How do you grip a surface built largely from alanine, proline and leucine, with charged side chains set among them? The nonpolar groups offer few chances for hydrogen bonds, while the charges are costly to bury without a partner. That is the problem posed by this site on the Tox-REase-7 domain-containing protein from Skermanella stibiiresistens, and the binder facing it is an antibody Fv. All structures and binding outcomes here are computed predictions, not laboratory measurements.

The target sequence: MTVSLNKRFGDAFEAAALSAIRSVVKKTRSYSHALRRITYPDARTDTFLAEVKSGAEVTLTPQIAAQLSIAKEEGLLYYLVVNMQTQVAPEVLARISSHAPSGAEGVAKGMVVRFETSSGKFFRY

The starting antibody: VH: EVQLVESGGGLIQPGGSLRLSCAASGLTVGNNLMSWVRQAPGKGLEWVSVIFYNGNTYYADSVKGRFTISRDNSKNTLYLQMNSLRAEDTAVYYCARGYLTLDSWGQGTLVTVSS VL: DIQMTQSPSSLSASVGDRVTITCQASQDIYLFLNWYQQKPGKAPKLLIYDADKLETGVPSRFSGSGSGTDFTFTISSLQPEDIATYYCQQSLSANPTFGQGTRLEIK

This is the structural model for those sequences.
Amino acid sequence: MTVSLNKRFGDAFEAAALSAIRSVVKKTRSYSHALRRITYPDARTDTFLAEVKSGAEVTLTPQIAAQLSIAKEEGLLYYLVVNMQTQVAPEVLARISSHAPSGAEGVAKGMVVRFETSSGKFFRY
Amino acid sequence: EVQLVESGGGLIQPGGSLRLSCAASGLTVGNNLMSWVRQAPGKGLEWVSVIFYNGNTYYADSVKGRFTISRDNSKNTLYLQMNSLRAEDTAVYYCARGYLTLDSWGQGTLVTVSS
Amino acid sequence: DIQMTQSPSSLSASVGDRVTITCQASQDIYLFLNWYQQKPGKAPKLLIYDADKLETGVPSRFSGSGSGTDFTFTISSLQPEDIATYYCQQSLSANPTFGQGTRLEIK
């Protein structure tokens, strides 16, 4: 069976992006109490969760909703990393931009960032 | 203490234009998601438009192409330019902080579109 | 668009009564539901966000519960100042839609 070339390009983007954010633990099994759902964030540290998406459009999925819930429950920042062409739906952008760790009102919020593989640089969405 | 004060409402004929203003204090318009929400007389609430801190704008389908949300950060003021007004646009228009959750509201300004 | 249906459309109750209003979404919205109070002639006020979280400064007699498609708003002991129309609103989609409202009166 031949694996899709589109899947291989998506996996290469994810690997490059995760290397650039210097994550410590990848795809850790995580549980959202609020949504009662298991998810595997692409990167997790003591301070943040991150999810990497390389598709044409990112919409609000149960996976992203659960990860945001977990970040709030555990006092973590949340980052969504997309490529330079990805369009992020406004409800996703709104939820991530308004996210703050528990008890951290007025502190750093979650962020949507673009990753450019050719330069290894991140840009704000 | 957050305060939002709308102005610019009035009586206009169909096809006309109005610009609503929302003067803010106690928050910085440019650092927040800011929305317009309307309520037709005796009816429920309808979200109209949002502007994001990064300048991105989004609209309800019913007003897309006719209404434009904007802001002037130096005046801490939100605007709604309403063109090609229709009778169904008759409503009290509220300025609000937020988008999916609207946690501060002005007292509204009435727009009446009638022949 | 996600349709939000409230029940009942109107309600009369006595001071001190427990009041319950329900809201049903046309699809799964997880916990992404807000409740607003609108007193006559006034702007709406956020009471509850994310189904069950009380906004700052809102009295503890107000509460919310539910997930998925079925949500409940409760006033544990009705006060005279609670005369208002109450709206649910889904916060899941790009077009945040409101229920038709429930008008609450004191007997």

Antibody residues carry H: or L: for the heavy or light chain, and target residues have no prefix. Numbering runs sequentially along each chain and follows no antibody scheme. Each trial modifies the running best, which at first is the starting antibody.

## Trial 1: A charge in CDR-H3

What happens when H:L100E replaces a leucine with glutamate? The modelled interaction gets much weaker. The leucine rests against target E91, A94 and R95, whereas the variant has no reliable predicted pose. Glutamate might seem a natural partner for R95, but burying an acid beside E91 probably costs more than that pairing could repay.

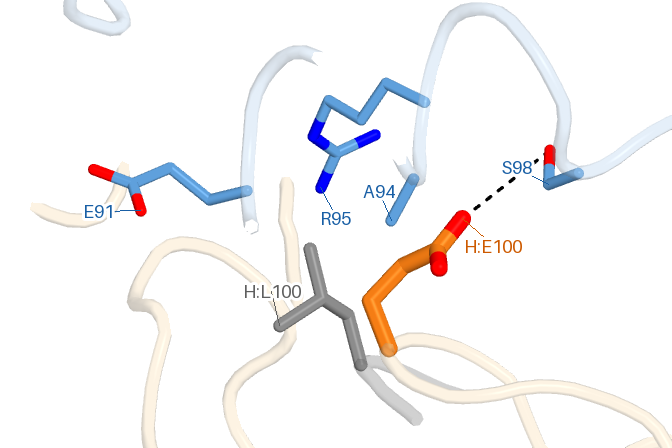
H:L100E, with the old side chain in gray, the new one in orange and target E91, A94, R95 and S98 in blue. Only one of the repeated predictions is pictured each time, with dashes for its possible hydrogen bonds; the text counts only contacts that most of the models share.

## Trial 2: Charge reversal in CDR-L2

Does flipping a charge with L:K53E matter? Predicted binding is essentially unchanged, so the lysine stays. Neither side chain holds a steady contact with the target. The pose shifts, bringing L:Y49 against E105 while H:N54 loses its hydrogen bond to the Y125 backbone, and these effects may offset each other.

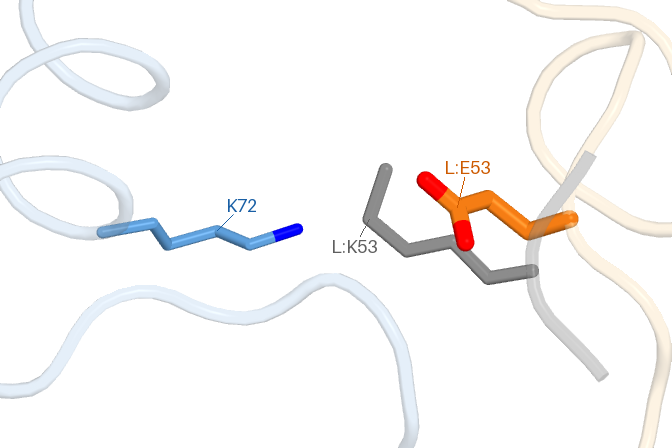
L:K53E, shown with target K72.

## Trial 3: Changes on both chains

How does the combination H:L33E/L:Y30G/L:L92F fare? It draws roughly level with the running best in silico and is not kept. In CDR-H1, H:L33E trades packing on A94 for a hydrogen bond to S97. In CDR-L1, glycine gives up the tyrosine's contacts with L35 and P62. In CDR-L3, L:L92F exchanges packing on L60 for a backbone hydrogen bond to R95. H:Y53 also reaches L93, so gains and losses plausibly cancel.

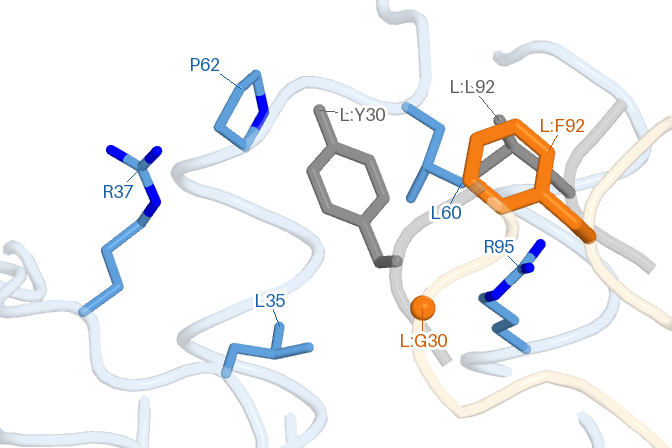
L:L92F and L:Y30G, with target L35, R37, L60, P62 and R95.

## Trial 4: Two phenylalanines and an alanine

What about H:F52Q/L:F32Y/L:A94M? This variant is expected to be a far weaker binder. Beforehand, H:F52 in CDR-H2 covers P90, L93 and A94, L:F32 in CDR-L1 meets A65 and R95, and L:A94 in CDR-L3 just grazes P90 and E91. Afterwards the antibody cannot be placed with confidence. Losing the heavy-chain ring is one possible cause, but the three changes cannot be separated here.

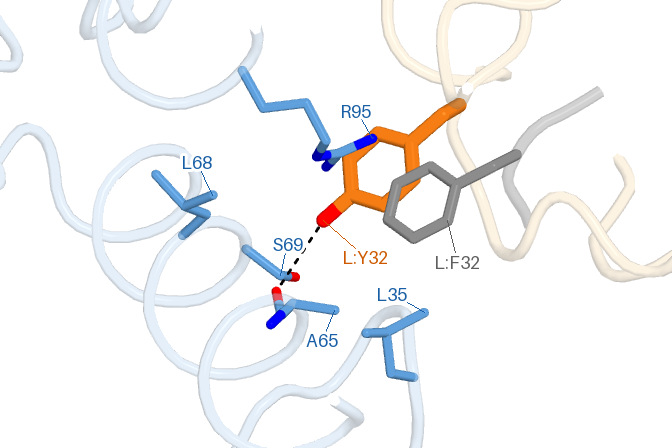
L:F32Y, with target L35, A65, L68, S69 and R95.

## Trial 5: Serine to leucine in CDR-L3

What does a larger, nonpolar side chain do in L:S91L? It underperforms badly in silico. The serine hydrogen bonds to R95 through both its backbone and its side chain, and no convincing pose emerges once it is replaced. Leucine lacks the hydroxyl, and its bulk may also push the arginine away from the backbone.

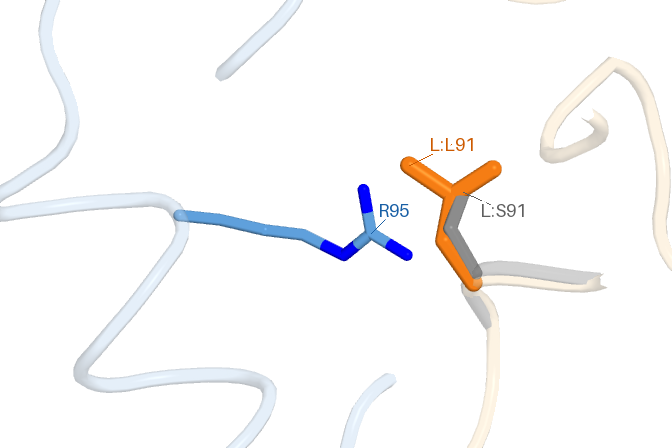
L:S91L beside target R95.

## Trial 6: A larger ring in CDR-H2

Does H:Y53W make a difference? The modelled interaction holds about steady, and the change is set aside. Tyrosine both touches S97 and hydrogen bonds to it, while tryptophan keeps only the packing. That suggests the hydrogen bond is worth little, as often happens when water can serve equally well.

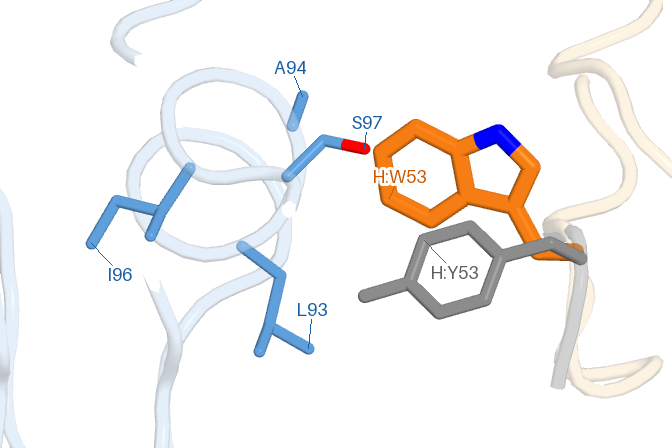
H:Y53W, with target L93, A94, I96 and S97.

## Trial 7: Tyrosine to phenylalanine in CDR-H2

What follows from H:Y58F, which removes a single hydroxyl? Predicted binding falls sharply. The tyrosine lies against P90, and although phenylalanine could in principle do the same, the variant yields no dependable pose. The hydroxyl appears to matter, but the contacts do not show why.

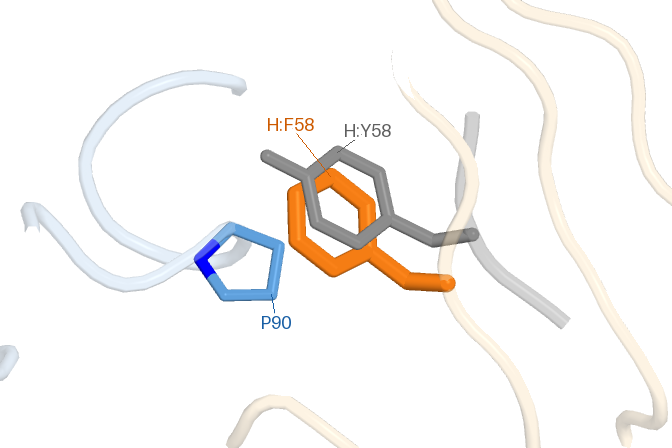
H:Y58F beside target P90.

## Trial 8: Tyrosine to leucine in CDR-L1

How does the antibody respond to L:Y30L? The modelled interaction gets stronger, and this becomes the running best. Tyrosine touches L35 and P62, while leucine keeps only P62. The pose shifts so that L:F32 reaches L60 and L:A94 settles against P90, though the hydrogen bond from H:N54 to the Y125 backbone is lost. The smaller side chain may let neighbouring parts of the light chain sit more snugly.

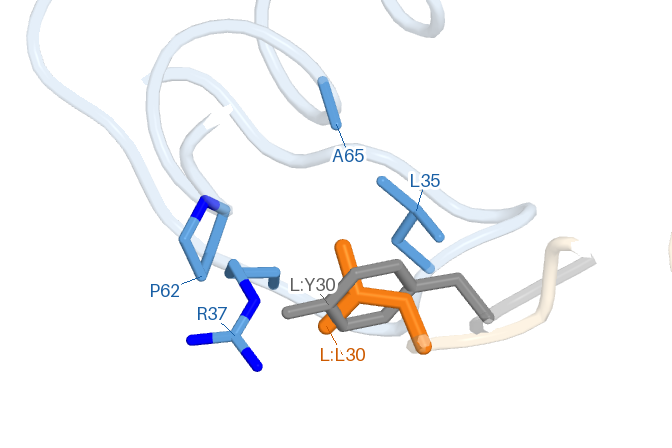
L:Y30L, with target L35, R37, P62 and A65.

## Trial 9: Leucine to phenylalanine in CDR-L1

And next door, what does L:L31F do? The result is expected to be a much weaker binder than the running best. Phenylalanine meets A34 and L35 just as leucine does, and L:L30 picks up L35, but L:A94 comes away from P90. The ring may wedge the light chain out of position, although such modest differences hardly explain so large a drop.

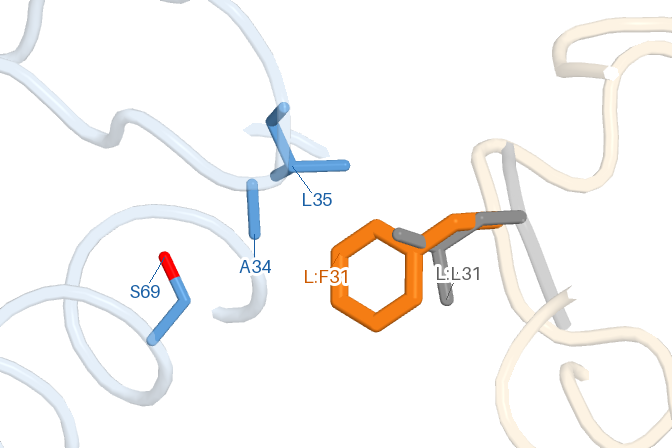
L:L31F, with target A34, L35 and S69.

## Trial 10: An amide in CDR-H3

How does glutamine compare with tyrosine in H:Y99Q? It underperforms by a wide margin in silico. The tyrosine lies across P90 and A94, and without it the complex has no well-defined pose. A flexible amide probably cannot reproduce the way that rigid side chain fits against the helix.

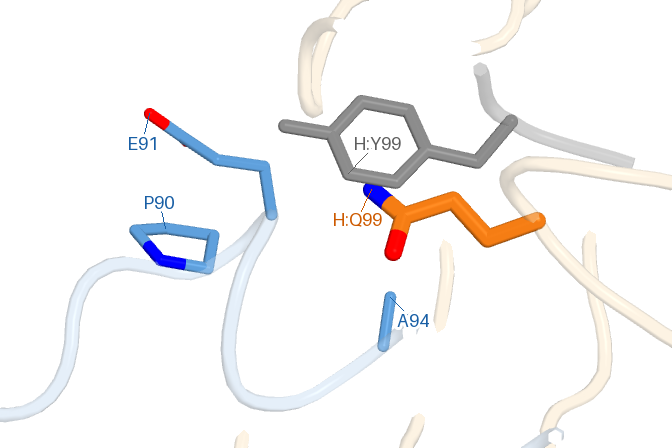
H:Y99Q, with target P90, E91 and A94.

## Trial 11: A ring in CDR-L3

What comes of enlarging an alanine through L:A94F? The modelled interaction becomes far weaker. In the running best, the alanine's methyl group already touches P90, and the variant finds no trustworthy placement. The simplest reading is that there is no room for a ring.

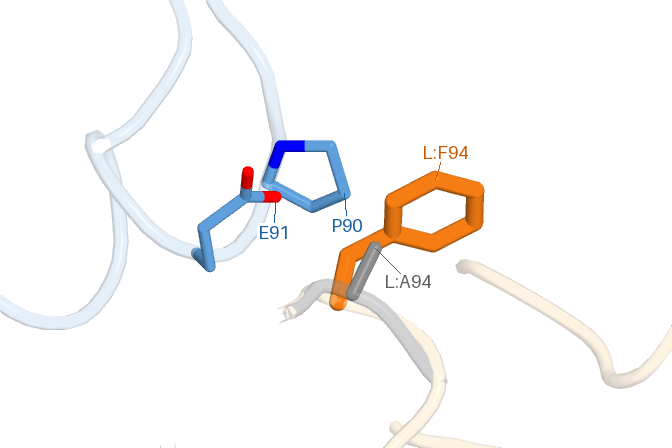
L:A94F laid onto the earlier design's pose, with target P90 and E91.

## Trial 12: Valine in CDR-H2

What if H:F52V swaps one hydrophobic residue for another? A far weaker binder is predicted. Phenylalanine spans P90, L93 and A94, but valine makes no lasting contact. The pose moves, and the light chain loses the packing of L:L30 on P62, L:F32 on L60 and L:A94 on P90. The ring's reach seems to help position both chains.

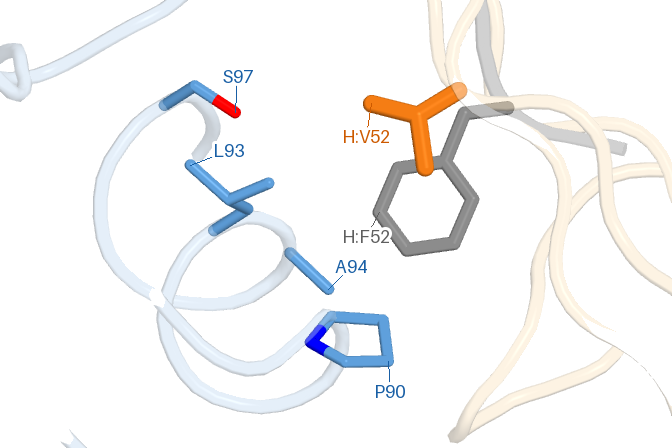
H:F52V, with target P90, L93, A94 and S97.

## Trial 13: Across the light-chain loops

Where does L:F32Y/L:E55Q/L:A94G lead? It outperforms the running best in silico, and all three changes are carried forward. L:Y32 keeps the contacts with L60, A65 and R95, while L:Q55 in CDR-L2, like the glutamate before it, has no steady partner. L:G94 exchanges packing on P90 for a backbone hydrogen bond to E91, perhaps because glycine lets the loop approach more closely. No single change can take the credit, but L:F32Y is evidently tolerated here, making it a less likely culprit in trial 4.

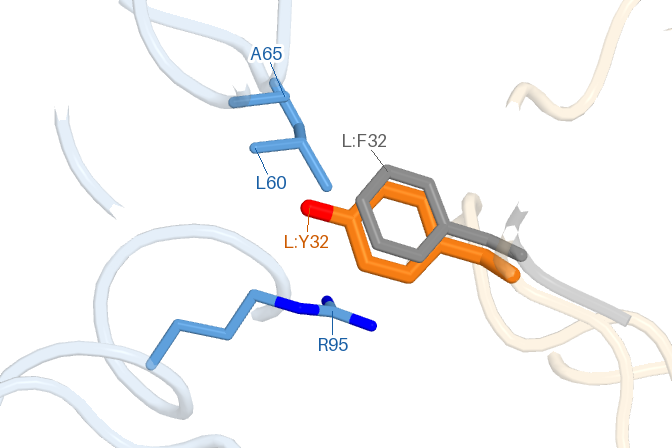
L:F32Y, with target L60, A65 and R95.

## Trial 14: Proline in CDR-H2

What is the effect of H:Y53P? The variant is expected to be a stronger binder and takes over as the running best. By now the tyrosine only brushes S97. Proline instead nestles against P101, and H:L33 gains contact with A100. Its compact ring and restricted backbone may help the heavy chain fit this target loop.

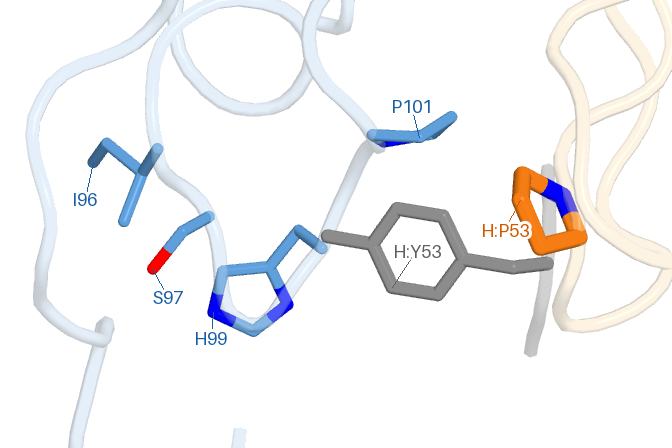
H:Y53P, with target I96, S97, H99 and P101.

## Trial 15: Tyrosine to phenylalanine in CDR-H3

How does H:Y99F do, keeping the ring without its hydroxyl? The modelled interaction weakens greatly. Phenylalanine stays on P90 but loses A94, while L:L30 gains L35. Taken with the glutamine result, this suggests that the position needs the whole tyrosine, even though no hydrogen bond from its hydroxyl to the target is seen.

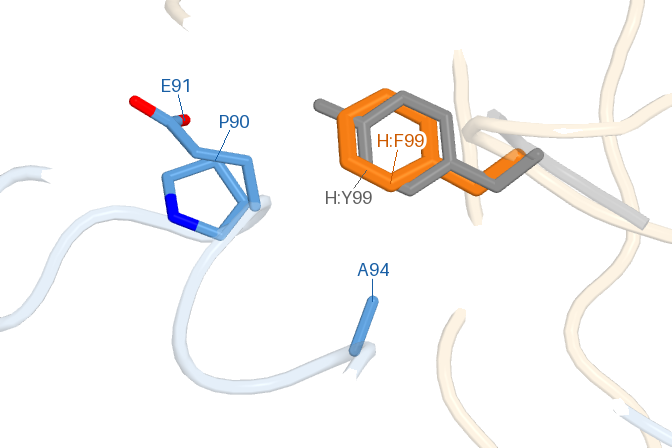
H:Y99F, with target P90, E91 and A94.

## Trial 16: The base of CDR-H3

Does H:R97N alter the picture? It underperforms in silico, so the arginine remains. That arginine only skims the target loop from P101 to A104, and asparagine has no steady contact at all. Those glancing contacts may count for something, or the arginine may support the shape of CDR-H3.

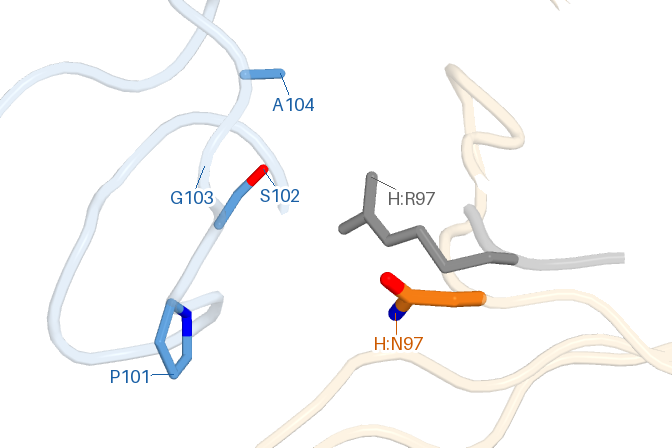
H:R97N, with target P101, S102, G103 and A104.

## Trial 17: Proline, arginine and leucine

What does H:F52P/L:Y32R/L:G94L bring? Predicted binding is far weaker, and the changes are dropped. They replace the ring over P90, L93 and A94, the ring beside L60, A65 and R95, and the glycine bonded to E91, leaving no credible pose. Lost packing, repulsion from R95 and crowding in CDR-L3 could each contribute.

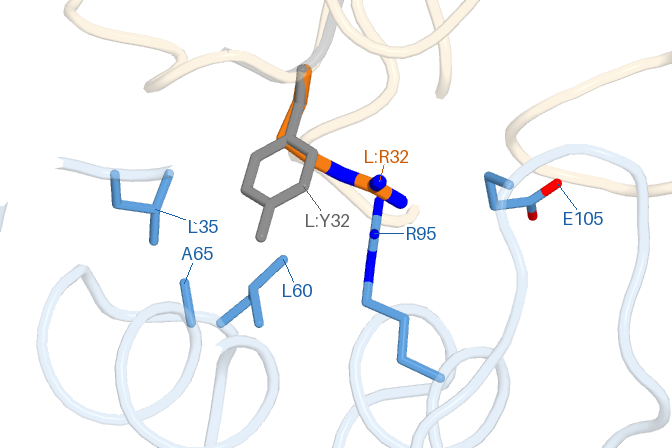
L:Y32R laid onto the earlier design's pose, with target L35, L60, A65, R95 and E105.

## What this target wants

The best design overall comes from trial 14. It carries H:Y53P/L:Y30L/L:F32Y/L:E55Q/L:A94G, has a confidently modelled interface, and is expected to be a far stronger binder than the starting antibody.

Its sequence: VH: EVQLVESGGGLIQPGGSLRLSCAASGLTVGNNLMSWVRQAPGKGLEWVSVIFPNGNTYYADSVKGRFTISRDNSKNTLYLQMNSLRAEDTAVYYCARGYLTLDSWGQGTLVTVSS VL: DIQMTQSPSSLSASVGDRVTITCQASQDILLYLNWYQQKPGKAPKLLIYDADKLQTGVPSRFSGSGSGTDFTFTISSLQPEDIATYYCQQSLSGNPTFGQGTRLEIK

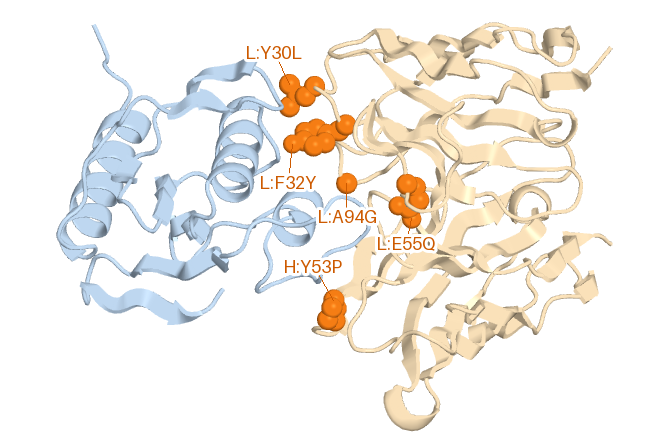
The whole final complex, with the target in pale blue, the antibody in pale orange and side chains that differ from the start as orange spheres.

The predictions favor aromatic cover for the target helix around P90, L93 and A94, with phenylalanine at H:52 and tyrosines, hydroxyls included, at H:58 and H:99. For the charged E91 and R95 they favor neutral partners: leucine at H:100, an aromatic ring at L:32, a hydrogen-bonding serine at L:91 and a very small residue at L:94, where glycine offers its backbone.

Away from that helix, compact nonpolar side chains do best in the models. Leucines at L:30 and L:31 meet P62, A34 and L35, and proline at H:53 meets P101. Further along that loop, H:D103 and the framework residue L:Y49 hydrogen bond to the A104 backbone, though neither is tested by substitution, and arginine is preferred to asparagine at H:97.

The predictions argue against an acid at H:100, extra bulk at L:31, L:91 or L:94, and any trimming of the aromatic residues around P90, even by a single hydroxyl.